The target is an N-acetyltransferase from Actinomycetes.

Target sequence: MAVVDPPAVTLPTPCAPPAVPPSTRPSAVLPEARQVVLHVPEKRRYEVHVGGRRAGFTEYFESEGRRVFVHTEIGQAFSGRGLASAVVRHALEHTRTEGRRAAAICPFVSRWVAAHPEFDDVVVQRRP

Starting minibinder sequence: DFFGEGIIVGFSKDEDGIYIIGVAFDDNVSKKEIRRALRKVLKKVKKHKDPSRVSIILYAKNEKQLRIFEKYAKKFRKLGAKVKIRSIQ

Computed backbone of the complex, before any changes:
Amino acid sequence: MAVVDPPAVTLPTPCAPPAVPPSTRPSAVLPEARQVVLHVPEKRRYEVHVGGRRAGFTEYFESEGRRVFVHTEIGQAFSGRGLASAVVRHALEHTRTEGRRAAAICPFVSRWVAAHPEFDDVVVQRRP
Amino acid sequence: DFFGEGIIVGFSKDEDGIYIIGVAFDDNVSKKEIRRALRKVLKKVKKHKDPSRVSIILYAKNEKQLRIFEKYAKKFRKLGAKVKIRSIQ
């Protein structure tokens, strides 16, 4: 059995660390940036948008009716704002409302779920 | 899961009818089991009527998985499938 040599593989895209919420103040010149999480099923991910820009996402694939979360990414310009937690929370809440189960392969999502047992009804067994 | 413990393979289609295969393994799955699962996926792609309409995403959690995935990506591409390897340390 042949062992595969690596093709042109770019640097790993790490799962986003937990973000520290920034200090927020209103700007008299600019409107407050709006934060919204959107489900984008054609790309198999949930995206968090800030001020109309995509700040990050959590990506999944479907397996036997479950959403398997494999990768979470927050743009560097948006780090430190709790956005990774926000997109993951929304994704799991939305998955629950659809009556689906989830699995956490992404290291960020796995750690996040371990700290949020209120989602144990949604997330199937953890890695041994 | 018919692929084995700690192994997840998912099948779906996008809105253009492209057959999407996602593959992920826990950290501790042996090289033998990884290869076995990937051979099963290879068989499924070979049976597809048009492999050029198959897109495979291999999610590598560590270097062991990445090296094996790179070898199997060549095999999938020879069949005409599109393959992406994502490292998700």

All structures and binding changes here are computed, by a model that judges predicted interfaces, and none is measured.

The first candidate changes the binder's aspartate 27 to proline, in a loop where Asp27 makes no steady contact with the target. It underperforms the starting design in silico. The model cannot place it with confidence, so contacts offer no explanation, though proline's rigid ring may restrict the loop. The starting design remains the running best.

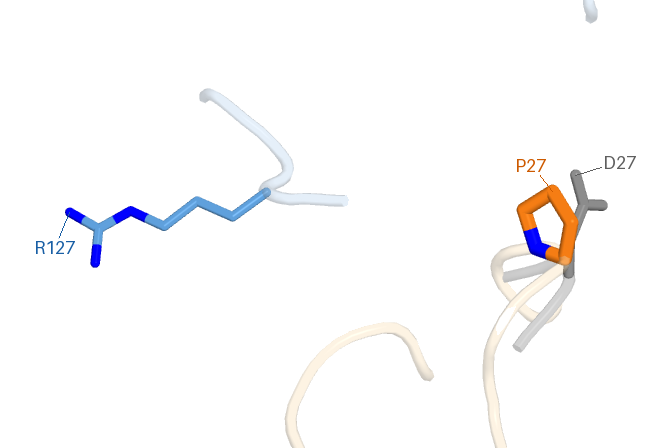
Aspartate 27 to proline near the target's Arg127, with the old side chain gray, the new one orange and target residues blue. Dashes in these pictures mark polar contacts in a single prediction; the text counts only contacts that most of the models share.

Next door, aspartate 26 goes to phenylalanine. Asp26 only grazes the target's Ile105, Arg127 and Pro128. The modelled interface improves. Phe26 packs against Ile105 and Arg126, the pose shifts, and the binder's Glu33 gains a salt bridge to Arg126. An aromatic ring probably suits this patch because it can cover both isoleucine and the long hydrocarbon stem of arginine. The edit joins the running best.

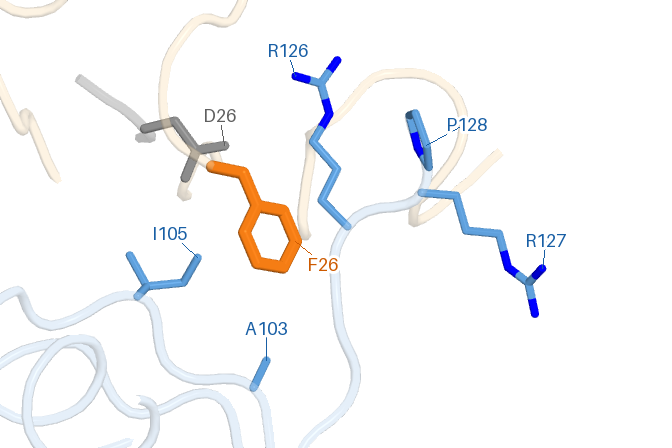
Aspartate 26 to phenylalanine, with the target's Ala103, Ile105, Arg126, Arg127 and Pro128.

The binder's Phe3, in a loop, rests on the target's Val124. Changing phenylalanine 3 to methionine leaves predicted binding about the same. Met3 finds no steady partner, which suggests that the ring's contact is worth little. The edit is not kept.

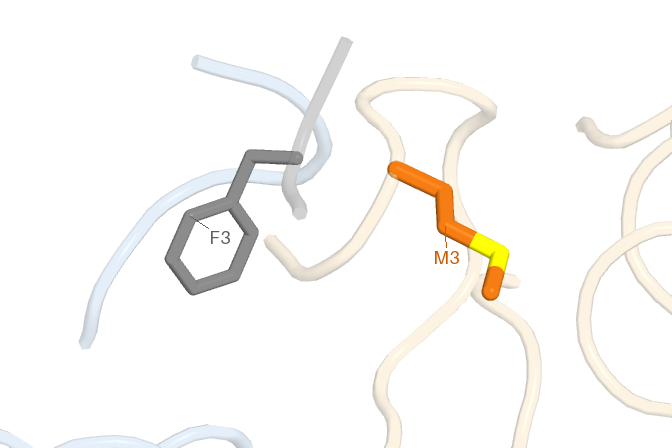
Phenylalanine 3 to methionine, with the old binder laid onto the new pose and no target residue close enough to draw.

One candidate pairs glycine 10 to histidine with arginine 86 to tyrosine. Gly10, in the binder's first strand, brushes the target's Phe61, Glu62 and Ser63. Arg86, in the fourth strand, forms a salt bridge with the target's Glu59 and leans on His71. The result is a large predicted loss, with no reliable pose. Crowding at position 10 and the missing charge at 86 are both plausible causes, but this pair cannot separate them. Both edits are dropped.

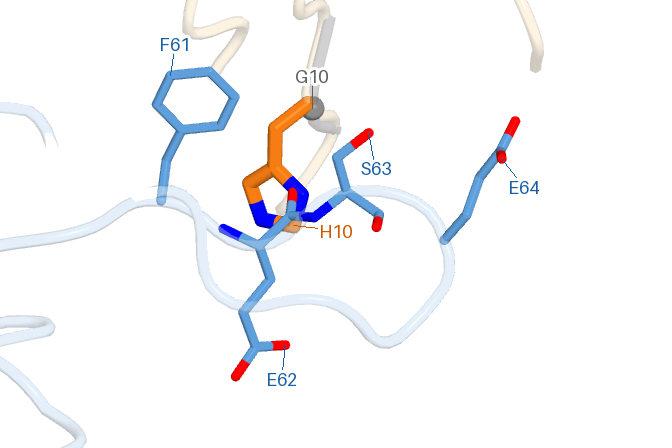
Glycine 10 to histidine, laid onto the earlier pose beside the target's Phe61, Glu62, Ser63 and Glu64.

Glycine 10 to tyrosine, made alone, tests the same spot beside the target's Phe61 to Ser63. Predicted binding is much weaker, and again the placement is uncertain. The neighboring binder residue, Val9, makes a backbone hydrogen bond to Ser63, so the chains run close here and probably leave no room for a ring. Gly10 stays.

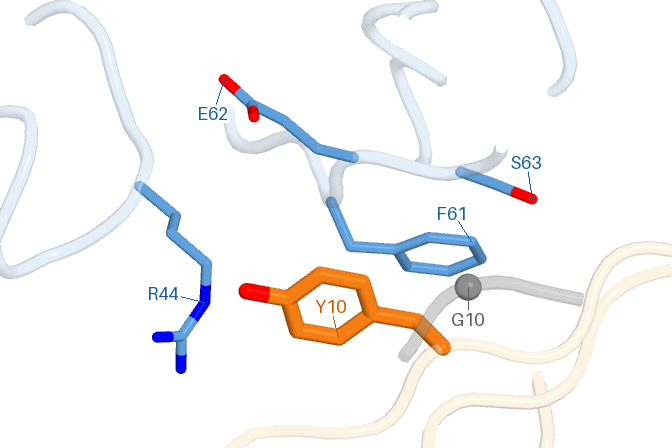
Glycine 10 to tyrosine, with the target's Arg44, Phe61, Glu62 and Ser63.

In the binder's second strand, phenylalanine 25 becomes arginine. Phe25 has only a glancing contact with the target's Ile105. The modelled interface deteriorates sharply, and no trustworthy pose emerges. Losing so light a contact hardly explains this. The new charge may disturb the binder's own packing, or be repelled by the target's Arg126 and Arg127. The edit is discarded.

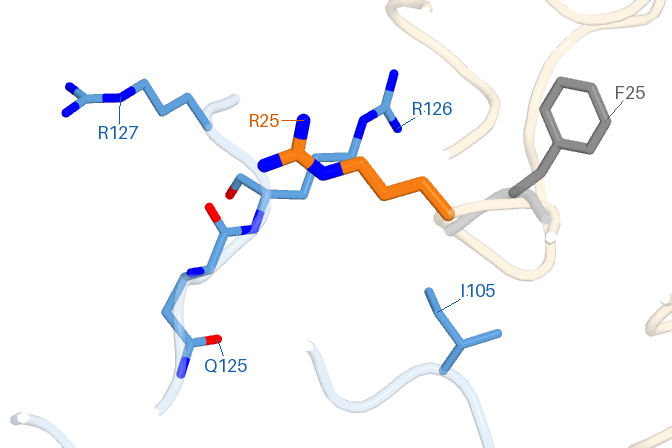
Phenylalanine 25 to arginine, laid onto the earlier pose near the target's Ile105, Gln125, Arg126 and Arg127.

Phenylalanine 26 to tyrosine comes together with isoleucine 85 to phenylalanine. Phe26 lies against the target's Ile105 and Arg126, while Ile85 has no regular target contact. In silico, the candidate is level with the running best. Tyr26 keeps the same partners and Phe85 gains none, so either ring seems to serve at 26. Neither edit is carried forward.

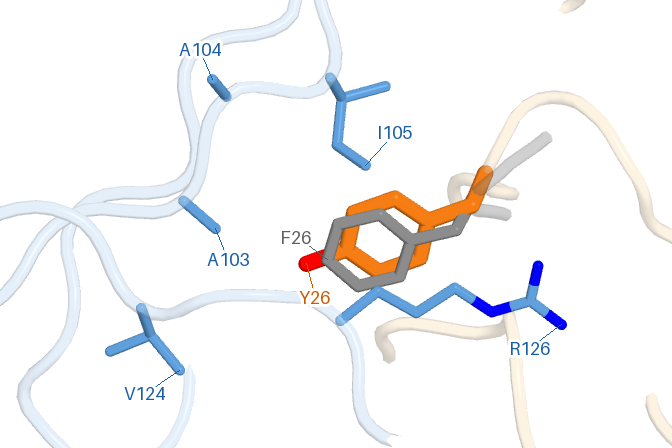
Phenylalanine 26 to tyrosine, with the target's Ala103, Ala104, Ile105, Val124 and Arg126.

Another pair is glycine 6 to tryptophan and arginine 86 to asparagine. Gly6, in a loop, skims the target's Arg126, and Arg86 engages Glu59 and His71. This brings a predicted loss. Trp6 packs on Arg126, but the binder's Glu33 loses its salt bridge to that residue, and the short, neutral Asn86 scarcely reaches Glu59. Either broken charge pair could be responsible. The running best is unchanged.

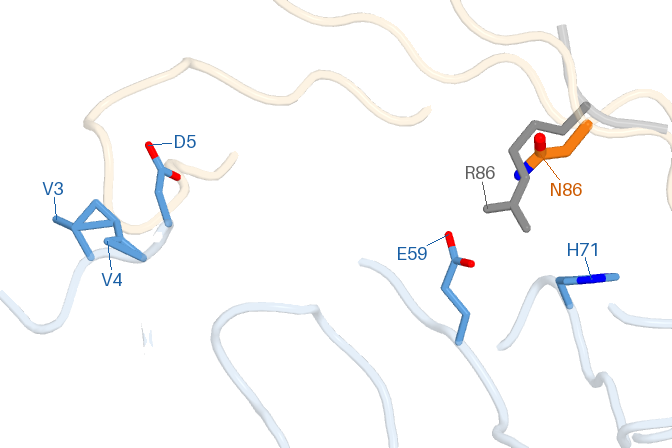
Arginine 86 to asparagine, with the target's Val3, Val4, Asp5, Glu59 and His71.

Lysine 84 to glutamine alters a fourth-strand residue with no lasting hold on the target. Predicted binding is essentially unchanged. Gln84 makes no steady contact either, so this charge appears unimportant to the interface. Lys84 is retained.

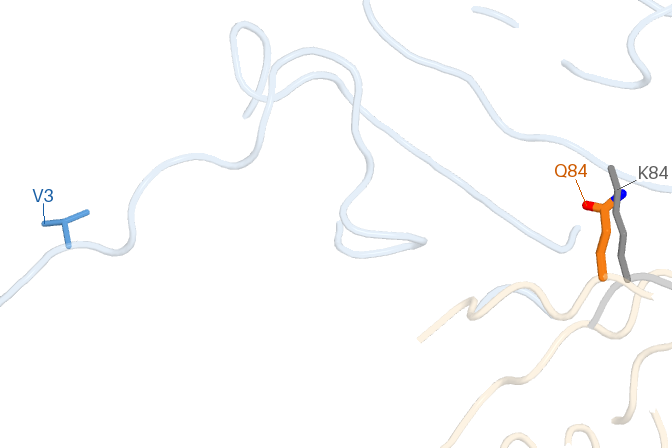
Lysine 84 to glutamine, near the target's Val3.

Glycine 22, in the binder's second strand, lightly touches the target's Phe61. The edit of glycine 22 to glutamate gives a large predicted gain. Glu22 packs on Phe61 and forms a salt bridge with the target's Arg44. Unlike position 10, this site apparently has space to fill: the side chain's stem can lie on the ring while its tip reaches a positive charge. This candidate becomes the running best.

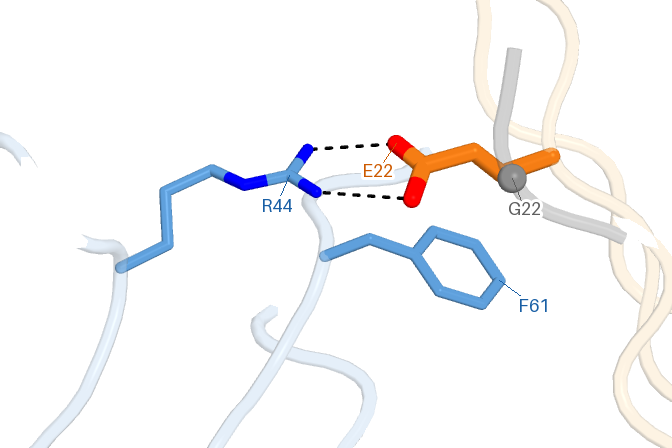
Glycine 22 to glutamate, with the target's Arg44 and Phe61.

Further along that strand, alanine 24 goes to valine. Ala24 nestles against the target's Phe61 and Ile105. The candidate underperforms in silico. Val24 keeps both partners, but the pose shifts: the binder's Ile88 leaves the target's Val70, while its Asn28 meets Pro128. A branched side chain is probably too bulky for a spot that a methyl group already fills. Ala24 stays.

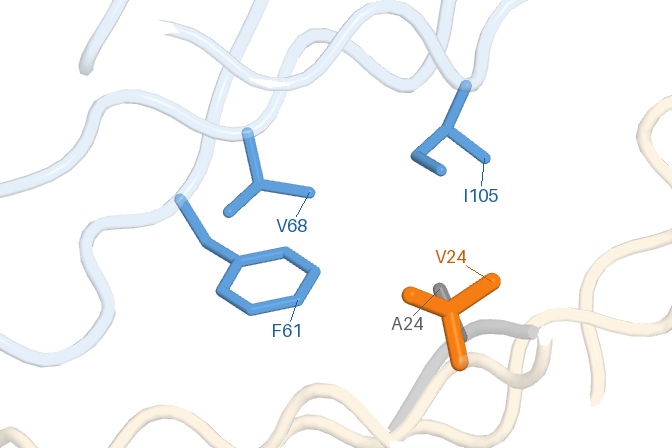
Alanine 24 to valine, with the target's Phe61, Val68 and Ile105.

Lysine 13 to arginine concerns a first-strand residue with no steady target contact. The modelled interface is neither better nor worse. Arg13 also stays clear of the target, so an even result is unsurprising, and the edit is left behind.

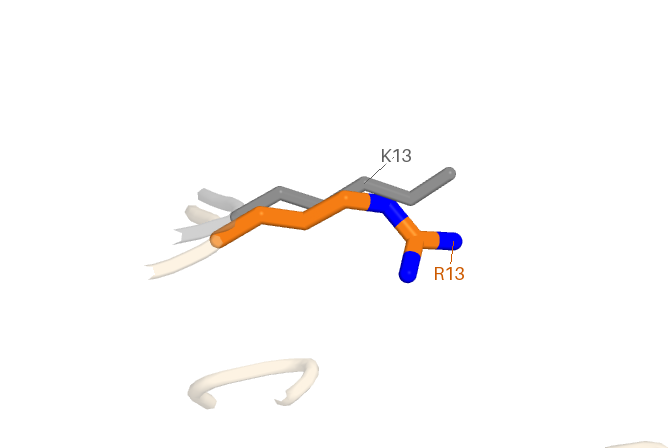
Lysine 13 to arginine, with no target residue close enough to draw.

Phenylalanine 25 to methionine revisits the residue that grazes the target's Ile105. Predicted binding holds about steady. Met25 makes the same faint contact, suggesting that the ring is dispensable and that arginine's trouble here came from its charge. The running best keeps Phe25.

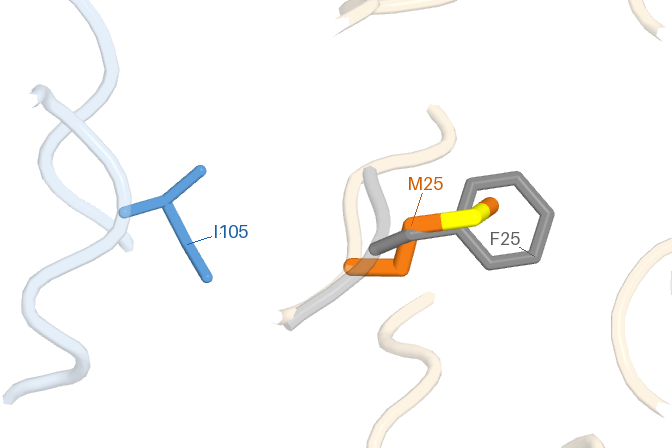
Phenylalanine 25 to methionine, beside the target's Ile105.

Aspartate 1 to serine is then combined with lysine 13 to arginine. Neither original residue engages the target consistently. There is no clear predicted gain or loss. The replacements make no steady contacts either, as expected for positions outside the interface, and neither is adopted.

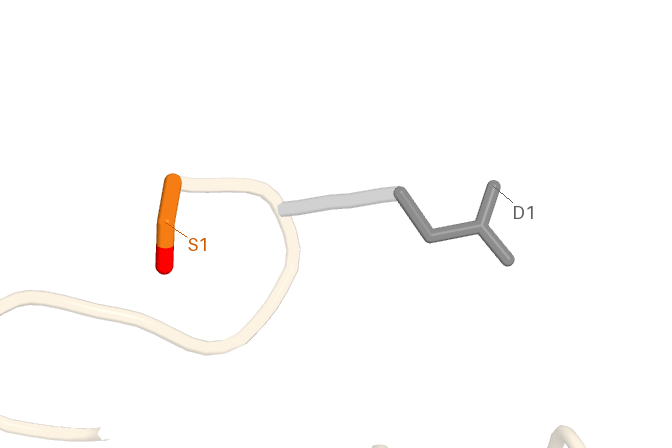
Aspartate 1 to serine, with the old binder laid onto the new pose and no target residue near enough to show.

A further candidate carries glutamate 5 to tryptophan and arginine 86 to histidine. Glu5, in a loop, has no stable partner on the target, whereas Arg86 pairs with Glu59. The modelled interface deteriorates greatly. The binder takes a different pose, in which His86 packs on and hydrogen-bonds to the target's Ser63, and Trp5 finds no steady contact. Each candidate that replaces Arg86 has fared worse, hinting that its salt bridge helps position the binder, though a second edit was always present. Both edits are set aside.

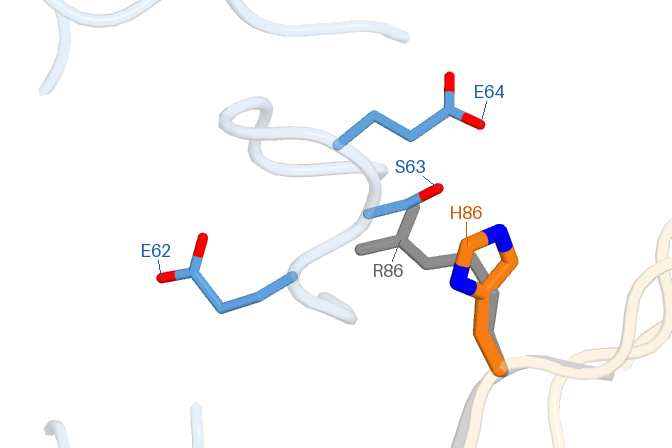
Arginine 86 to histidine, with the old binder laid onto the new pose beside the target's Glu62, Ser63 and Glu64.

Isoleucine 8 to phenylalanine arrives with tyrosine 19 to leucine. Ile8, in the first strand, packs on the target's Phe61, Val68 and Ile105, while Tyr19, in the second, has no steady contact. This candidate outperforms the running best in silico. Phe8 keeps those partners and also reaches Ser63, Arg66 and Ala103, while Leu19 stays off the target. As the pose shifts, the binder's Glu5 packs and forms a salt bridge with Arg127, its Asp27 pairs with Arg126, and its Ile88 loses Val70. The larger ring plausibly fills this hydrophobic patch more fully, but an indirect effect of Leu19 cannot be excluded. Both edits are carried forward.

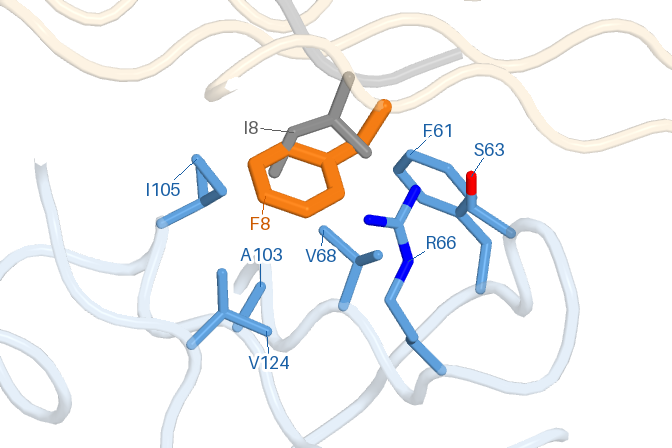
Isoleucine 8 to phenylalanine, with the target's Phe61, Ser63, Arg66, Val68, Ala103, Ile105 and Val124.

Glutamate 22 to glutamine is tried alongside phenylalanine 25 to tyrosine. Glu22 contacts the target's Arg44 and Phe61, and Phe25 just brushes Ile105. Predicted binding is about as strong as before. Gln22 still packs on Phe61 but loses the salt bridge, and Tyr25 remains marginal. The binder also loses Asp27's salt bridge to Arg126 and Lys61's hydrogen bond to the Ile105 backbone. Unless Tyr25 compensates, this suggests that filling the space at 22 matters more than the charge. Neither edit is kept.

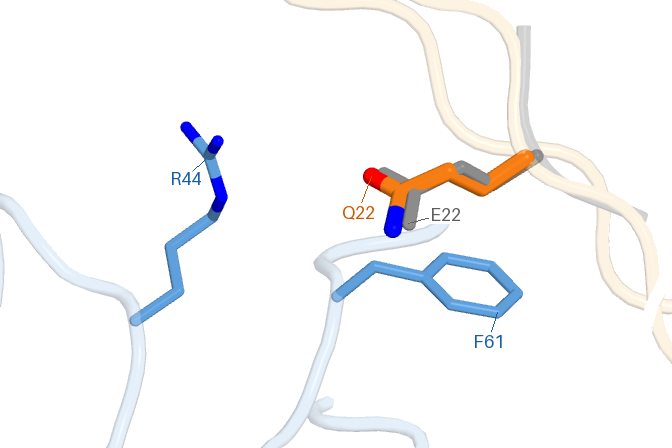
Glutamate 22 to glutamine, with the target's Arg44 and Phe61.

The best design overall carries aspartate 26 to phenylalanine, glycine 22 to glutamate, isoleucine 8 to phenylalanine and tyrosine 19 to leucine. It far outperforms the start in silico, and its interface is predicted with confidence.

Final sequence: DFFGEGIFVGFSKDEDGILIIEVAFFDNVSKKEIRRALRKVLKKVKKHKDPSRVSIILYAKNEKQLRIFEKYAKKFRKLGAKVKIRSIQ

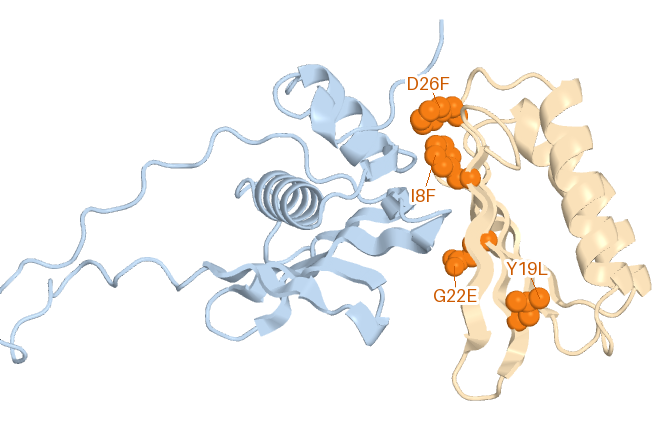
The whole final complex, with the target pale blue, the binder pale orange and the side chains that differ from the start as orange spheres.

The predictions favor a binder that covers the target's hydrophobic surface around Phe61, Val68 and Ile105 with side chains sized to each spot. That means an aromatic ring at binder position 26, probably another at 8, a small alanine at 24, and a long glutamate or glutamine at 22 lying on Phe61. The binder's Tyr59, Lys61 and Ile88 add packing and Val9 bonds to Ser63 through its backbone, although these were never varied.

Around that center, the modelled interface pairs opposite charges: the binder's Arg86 with the target's Glu59, and its Glu22, Asp27 and Glu5 with Arg44, Arg126 and Arg127, respectively. Arg86 looks worth keeping, while the bridges from 22 and 27 seem dispensable. The predictions argue against a ring in place of Gly10, extra bulk at 24, arginine at 25 and proline at 27, and they show little to gain from the substitutions tried at 1, 3, 13, 84 and 85.